# Edits to a minibinder against a hemerythrin-like domain-containing protein

The target is a hemerythrin-like domain-containing protein from Planctomycetia.

Target sequence: MSTLSSSKQTTIVNAAFLQEVKDSNYELWATLHELRELVETNETGDSCRKFVLSLEHLRDSLALEFSLEETYGYITGARVLRTDATGDAECTRRQHGALYLQLQEICEQAEEAEYRGTIARDLAELMEAYAAFDSSFLAHEALEARVIDASLGKSIEQFE

Starting binder sequence: SDEEEKKEIEELKKEIKELAKKLKKIIKKILDAAVSGEEIEFALRFKTNVANILELVDDIDDIEELKAIIAALKMNEFVLLQKLKEVEKDKKKS

Co-folded model of the target and the binder:
Amino acid sequence: MSTLSSSKQTTIVNAAFLQEVKDSNYELWATLHELRELVETNETGDSCRKFVLSLEHLRDSLALEFSLEETYGYITGARVLRTDATGDAECTRRQHGALYLQLQEICEQAEEAEYRGTIARDLAELMEAYAAFDSSFLAHEALEARVIDASLGKSIEQFE
Amino acid sequence: SDEEEKKEIEELKKEIKELAKKLKKIIKKILDAAVSGEEIEFALRFKTNVANILELVDDIDDIEELKAIIAALKMNEFVLLQKLKEVEKDKKKS
Repeated sequence: MSTLSSSKQTTIVNAAFLQEVKDSNYELWATLHELRELVETNETGDSCRKFVLSLEHLRDSLALEFSLEETYGYITGARVLRTDATGDAECTRRQHGALYLQLQEICEQAEEAEYRGTIARDLAELMEAYAAFDSSFLAHEALEARVIDASLGKSIEQFE
Repeated sequence: SDEEEKKEIEELKKEIKELAKKLKKIIKKILDAAVSGEEIEFALRFKTNVANILELVDDIDDIEELKAIIAALKMNEFVLLQKLKEVEKDKKKS
């Protein structure tokens, strides 16, 4: 068993870019904050319209964030895009699609409820679905933060 | 069943190829209208990514991976359409 064999050769992580795109996409984080507050308060009135608009804005902001992360933050050649992915970096990259589709489904359900005039009735269920998405997104962000730190930590260890 | 799974895999691969075709058209529009090196590099990076996916798609038999690719291409479509609007605005300013 080799303790020196580190699996850093299958997917190249651009940790600086991943951190930069997360830091610069303030619309994403502001919208997440708004949605968490709407779910926690669960107030009536304008809450239904604000909730749906915020969901749609989050979906669009997430599409931008994940597209940039996948295109520039996880640098792969044709050979590395094969299905034999290993390690945390490939795992976090693959979570993007599932998260986006989960959010898109919530958006579609909310838009349908507005169209049919049932949004007030359906709001609690939609907010519960959003809370489940938010939990999954937070877990993804925690895993991706570890991927970023591991890449940066390797550089820092060289200066110890 | 194996037959149902194979049909689903074939359908997912077809959807990937259709999405890739859409993306190639949008990317071409961006390249035709681009006025800056940043705009050109952006479009070429996405073009390379789409080409890499197309080279590998027929070798993928994992349904969840194919669905993830479809989601990634849909996210790319939204982003590329937004970029096209920006590129067209930049062209009018120049």

All structures and outcomes here are computational predictions, and none has been measured in the laboratory.

## Candidate 1: F42M

With F42M, predicted binding suffers. F42, in the binder's second helix, only grazes target L68 and Y72, yet with methionine there the binder has no reliably modelled placement. The aromatic ring may help shape this face of the binder. The starting sequence remains the working design.

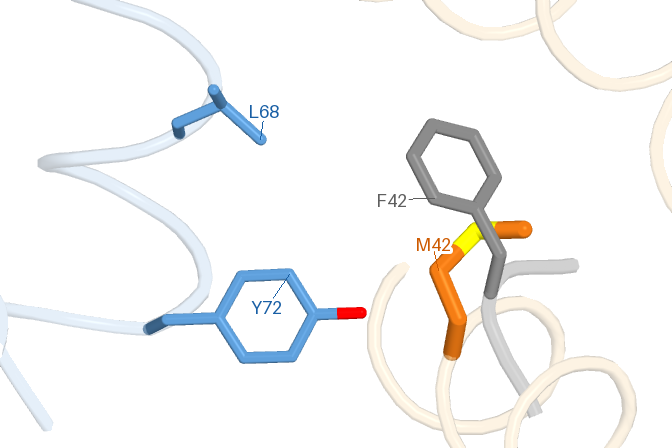
F42M beside target L68 and Y72, with the old side chain in gray, the new one in orange and target residues in blue. Only one of the repeated predictions is pictured each time, with dashes for its possible hydrogen bonds; the text follows the consensus of the predictions, so the two can differ.

## Candidate 2: K74M

Adding K74M to the binder should make binding tighter. K74, in helix 3, has no stable contact with the target, whereas M74 rests against target Y100. A flexible, nonpolar side chain plausibly suits that aromatic ring better than one whose charged tip favors water. K74M enters the working design.

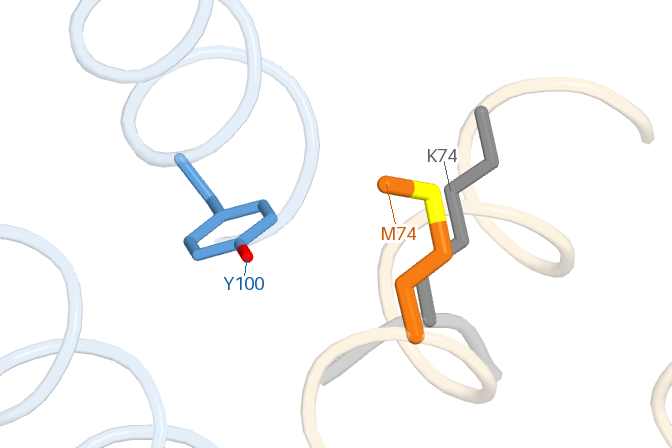
K74M with target Y100.

## Candidate 3: N52D and E65D

The binder bearing N52D and E65D is predicted to engage the target about as tightly as the working design does. Position 52, in helix 2, has no lasting contact before or after. In helix 3, D65 gains a hydrogen bond to the backbone of target T83, where E65 has no steady partner in the working design.

Elsewhere, binder R45 gains a hydrogen bond to the backbone of target T71, while the backbones of binder M75 and N76 lose theirs to target S67. The gains and losses may cancel, and neither edit is kept.

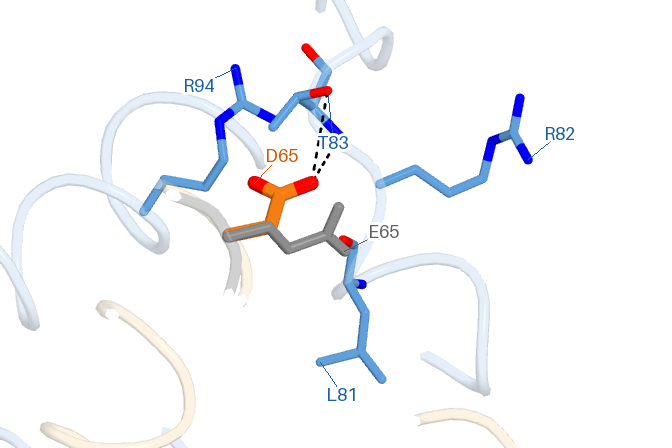
E65D with target L81, R82, T83 and R94.

## Candidate 4: Q82K

Against the working design, Q82K gives weaker predicted binding. Neither side chain at this helix 3 position holds a target contact. Binder R45 again gains its bond to target T71, and binder M75 and N76 again lose their backbone bonds to target S67. The same exchange is neutral in candidate 3, so it does not explain the decline. The edit is dropped.

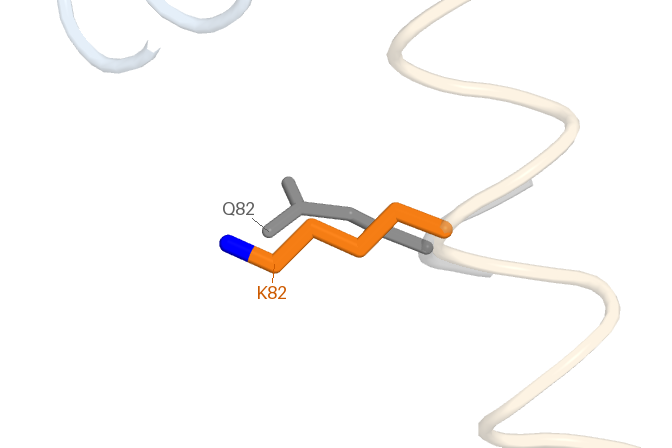
Q82K, with no target residue near enough to show.

## Candidate 5: I69P

With I69P, predicted binding improves. Neither residue contacts the target consistently, but binder N49 gains a hydrogen bond to target T71 and binder K67 settles against target L101, while binder N76 loses its backbone bond to target S67. Proline restricts the backbone and lacks the amide hydrogen used in helical bonding, so it may adjust how helix 3 presents its other residues. I69P is carried forward.

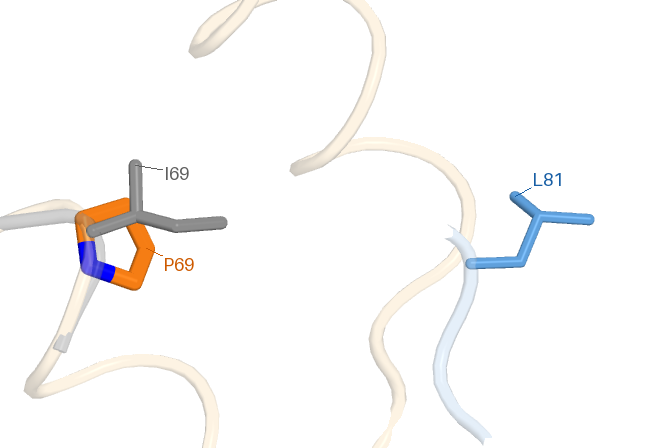
I69P with target L81.

## Candidate 6: M74G and N76D

Adding M74G and N76D should leave binding about the same. Glycine gives up the packing of M74 against target Y100. Binder position 76, also in helix 3, trades its hydrogen bond to target S67 for one to target N14, and the binder docks differently. The tie therefore compares two arrangements and does not show that the original contacts are dispensable. Neither edit is retained.

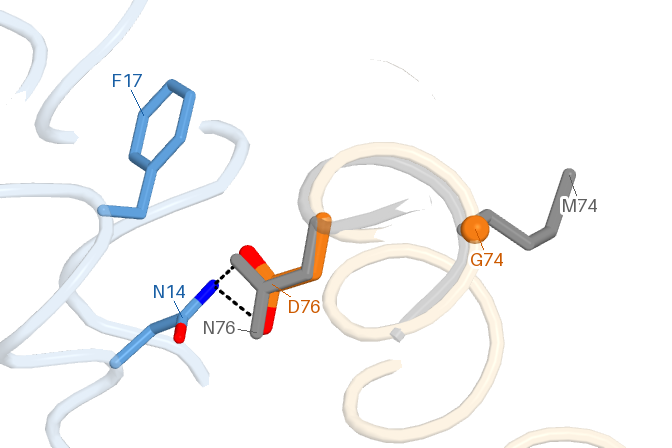
N76D and M74G with target N14 and F17, the old binder overlaid on the new pose.

## Candidate 7: N49E and F78W

The binder bearing N49E and F78W is predicted to engage the target more tightly than the working design does. In helix 2, position 49 exchanges a hydrogen bond to target T71 for a salt bridge with target R93. In helix 3, W78 lies against target D60 and A63, as F78 does, but offers a broader ring. Binder L56 also gains contact with target A78.

Either the charge pair or the larger aromatic surface could account for the gain, and this candidate does not separate them. Both edits join the working design.

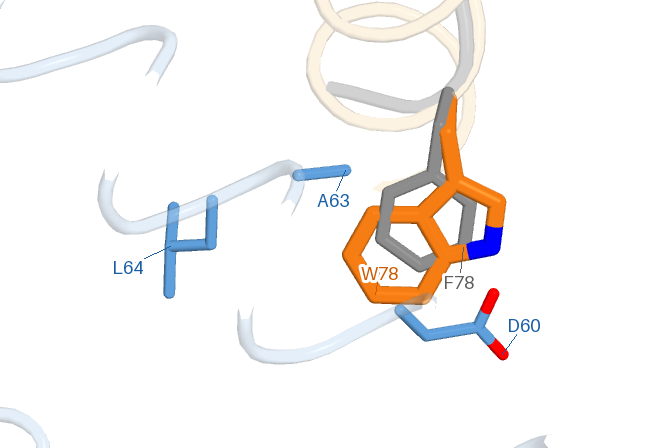
F78W with target D60, A63 and L64.

## Candidate 8: M75Y and W78Q

Relative to the working design, M75Y with W78Q is predicted to bind far more weakly. In helix 3, M75 sits among target A63, F66 and Y100, and W78 covers target D60 and A63. The edited binder adopts another pose, with Y75 against target Y72 and Q78 lacking a stable partner. Two neighboring sets of packing contacts vanish together, so this candidate cannot apportion the loss. Both edits are discarded.

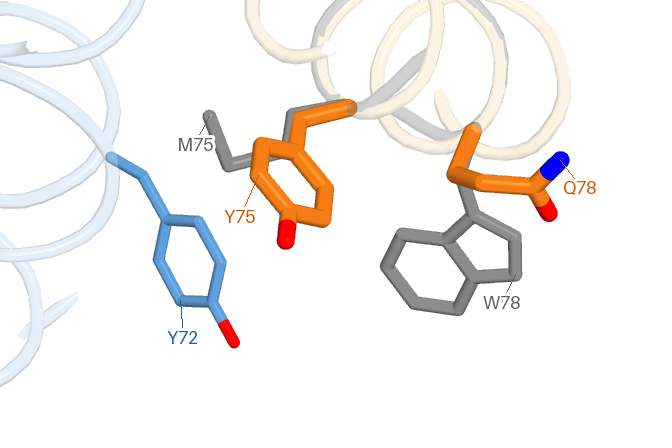
M75Y and W78Q with target Y72, the old binder overlaid on the new pose.

## Candidate 9: M75Y

With M75Y alone, predicted binding suffers greatly. The binder again relocates, and Y75 meets target Y72 and I75 instead of A63, F66 and Y100. Methionine can bend to fit among those residues, whereas a rigid ring with a polar hydroxyl probably cannot. M75 stays.

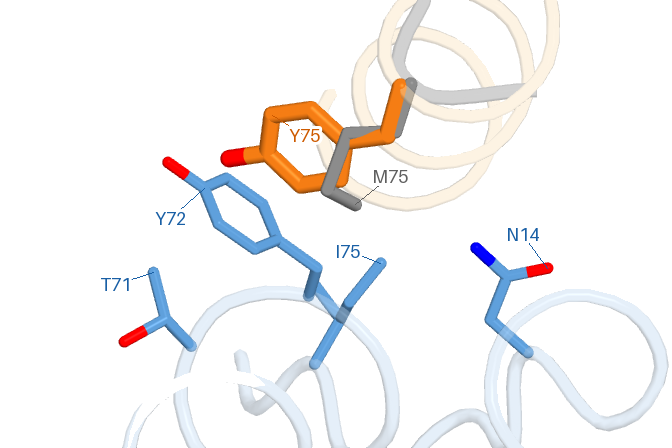
M75Y with target N14, T71, Y72 and I75, the old binder overlaid on the new pose.

## Candidate 10: Q82K

Adding Q82K to the present working design should make binding much weaker. Q82 has no persistent target contact, and K82 only brushes target L64. Lysine is thus disfavored in two backgrounds, although the contacts offer no clear cause. Q82 is retained.

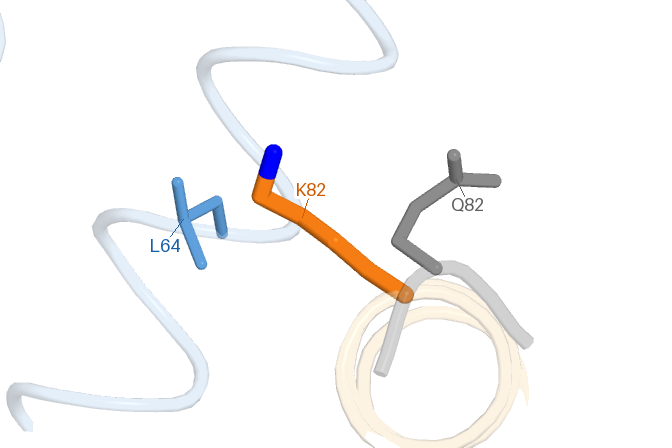
Q82K with target L64.

## Candidate 11: E49N and V79L

The binder bearing E49N and V79L is predicted to hold the target far less tightly than the working design does. E49 pairs with target R93, and V79, in helix 3, fits against target L64 and S67. In the changed pose, N49 bonds to the backbone of target V13, A15 and A16, while L79 meets target F17 and E20. Loss of the salt bridge, crowding by the larger leucine, or both could be responsible. Neither edit is kept.

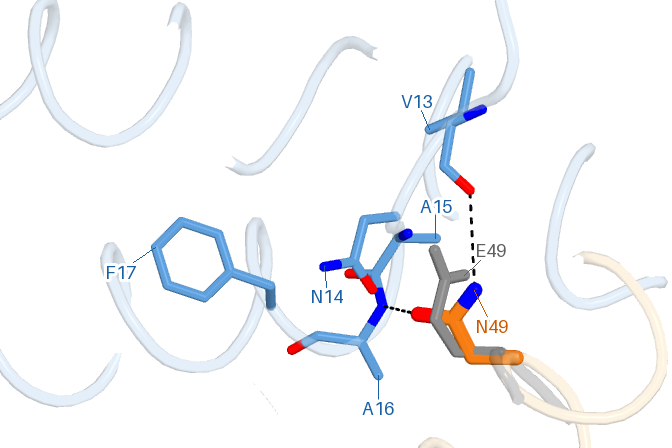
E49N with target V13 through F17, the old binder overlaid on the new pose.

## Candidate 12: E65D

Compared with the working design, E65D gives far weaker predicted binding. E65 lightly touches target T83, while D65, in a different docking arrangement, skims target G77, A78 and R79. The edit preserves the charge and shortens the side chain by one carbon. Such faint contacts do not explain the loss, and the neutral result alongside N52D in candidate 3 suggests that the surrounding sequence matters. E65 stays.

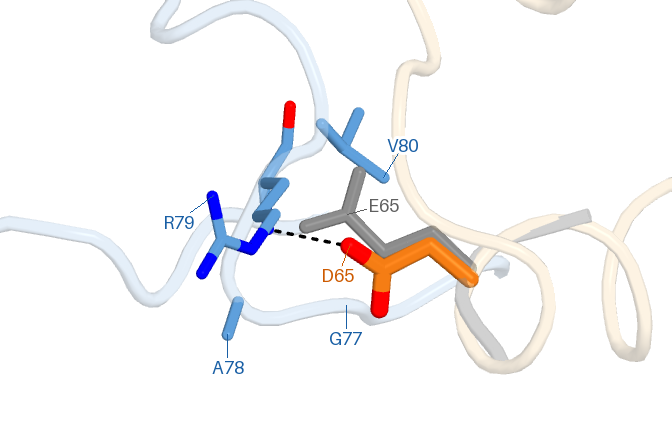
E65D with target G77, A78, R79 and V80, the old binder overlaid on the new pose.

## Candidate 13: W78Q

With W78Q alone, predicted binding declines. The packing against target D60 and A63 disappears, Q78 finds no regular partner, and the pose changes. Both phenylalanine and tryptophan make those contacts, which suggests that the patch suits a broad ring better than a flexible polar chain. The penalty is smaller than for M75Y, but the edit is still dropped.

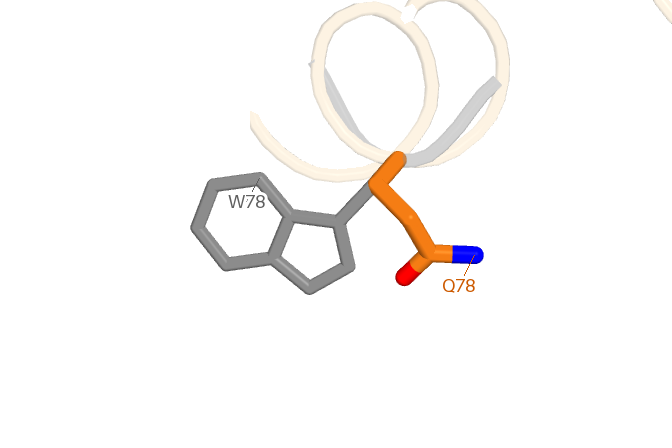
W78Q, with the old binder overlaid on the new pose and no target residue near enough to show.

## Candidate 14: N76D

Adding N76D by itself should make binding far weaker. As in candidate 6, the binder moves and its hydrogen bond switches from target S67 to N14. Aspartate adds a charge and cannot donate a hydrogen bond as asparagine can, which may disfavor the placement beside S67. The earlier tie involves M74G and an older working design, so the cost appears to depend on context. N76 is retained.

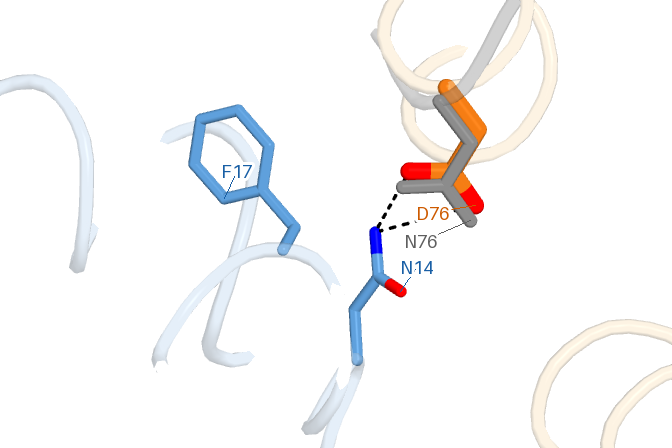
N76D with target N14 and F17, the old binder overlaid on the new pose.

## Candidate 15: M75Y and Q82K

The binder bearing M75Y and Q82K is expected to engage the target much less tightly than the working design does. The pose changes, with position 75 again leaving target A63, F66 and Y100 for Y72 and I75, and position 82 holds no contact before or after. Each edit is unfavorable alone, and neither rescues the other. Both are discarded.

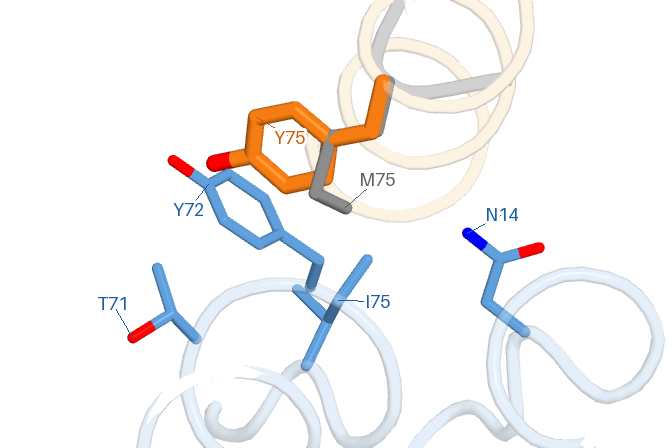
M75Y near target N14, T71, Y72 and I75, the old binder overlaid on the new pose.

## Candidate 16: F42L and E65R

Against the working design, F42L with E65R gives far weaker modelled binding. The binder docks differently, and position 42 trades light contact with target L68 and Y72 for a glancing touch on E20. Position 65 leaves target T83 and bonds to the backbone of G77, which brings its positive charge near target R79. Repulsion may contribute, but the two edits are not separated here. Neither is carried forward.

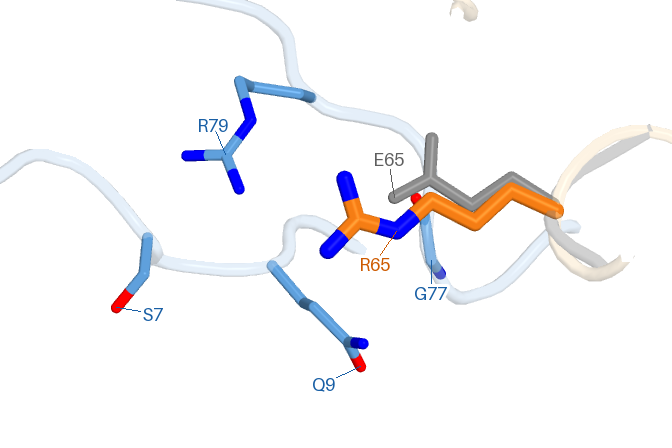
E65R with target S7, Q9, G77 and R79, the old binder overlaid on the new pose.

## Candidate 17: F42L

With F42L alone, predicted binding falls sharply. L42 still grazes target Y72, but the binder shifts: its F46 loses contact with target T71 and Y72, and its E49 loses the salt bridge to target R93. Together with F42M, this suggests that the ring helps position helix 2 in a way that nonpolar character alone does not. F42 stays.

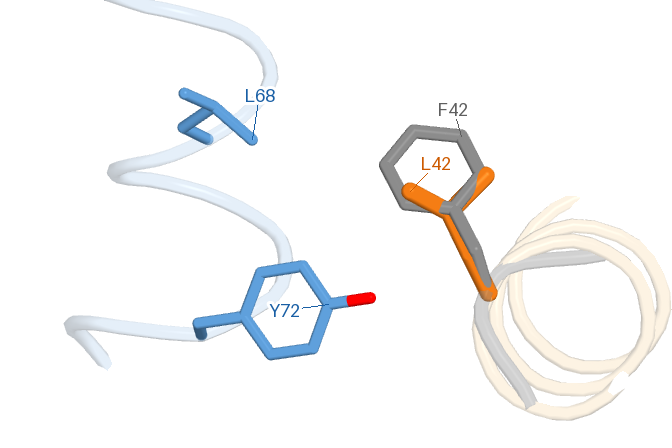
F42L with target L68 and Y72.

## Candidate 18: F46L

Adding F46L should make binding much weaker. F46, one turn along helix 2 from F42, lies against both target T71 and Y72, whereas L46 reaches only T71. The smaller side chain probably cannot replace the ring's contact with the tyrosine. The edit is dropped.

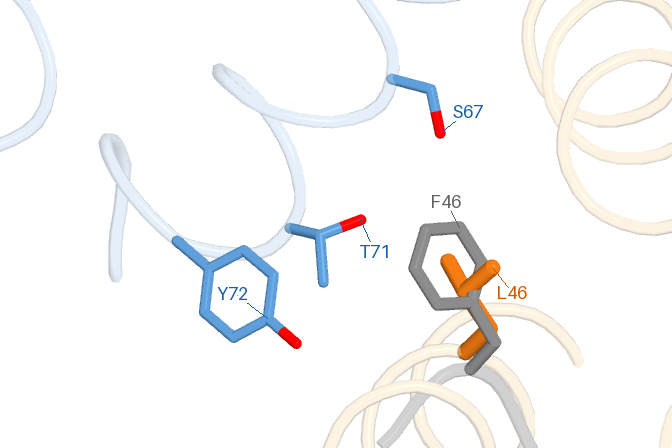
F46L with target S67, T71 and Y72.

## The final design

The best design is candidate 7, which carries N49E, I69P, K74M and F78W. It is predicted to bind far better than the starting binder, and its interface is modelled with confidence.

Final binder sequence: SDEEEKKEIEELKKEIKELAKKLKKIIKKILDAAVSGEEIEFALRFKTEVANILELVDDIDDIEELKAPIAALMMNEWVLLQKLKEVEKDKKKS

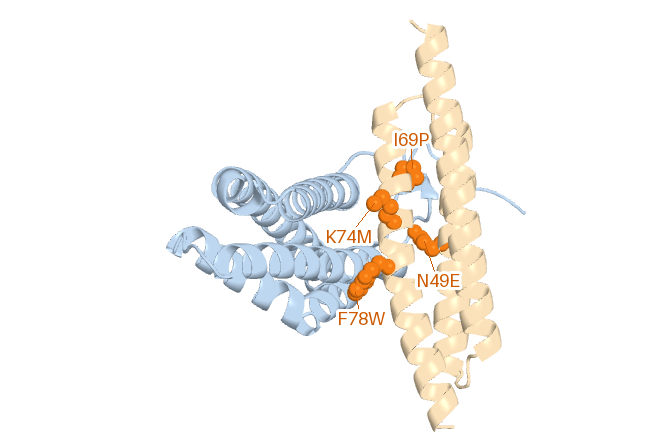
The whole final complex, with the target in pale blue, the binder in pale orange and the side chains that differ from the start as orange spheres.

## What the target wants from a binder

Along binder helix 3, the predictions favor flexible nonpolar side chains around target Y100: M74 against the ring, and M75 reaching A63 and F66 as well. They also favor a neutral amide at binder position 76 to bond with target S67, and an aromatic ring at 78 over target D60 and A63. Binder K67 and A71 extend the contact to target L101, and binder V79 meets target L64 and S67, although none of these three is edited alone. Proline at 69 appears to help indirectly.

Along helix 2, the predictions favor phenylalanine at both 42 and 46, near target Y72. Binder R45 bonds to the backbone of target T71, and binder N52 and L56 rest on target A78. An acidic residue at 49 pairs with target R93, though its benefit is seen only together with F78W.

The predictions argue against leucine or methionine at binder position 42, leucine at 46, tyrosine at 75, glutamine at 78 and lysine at 82. In the final background they also disfavor aspartate at 65 or 76. Positions 42, 65 and 82 have little or no contact with the target in that design, so sparse contact does not mean that a residue can be changed freely.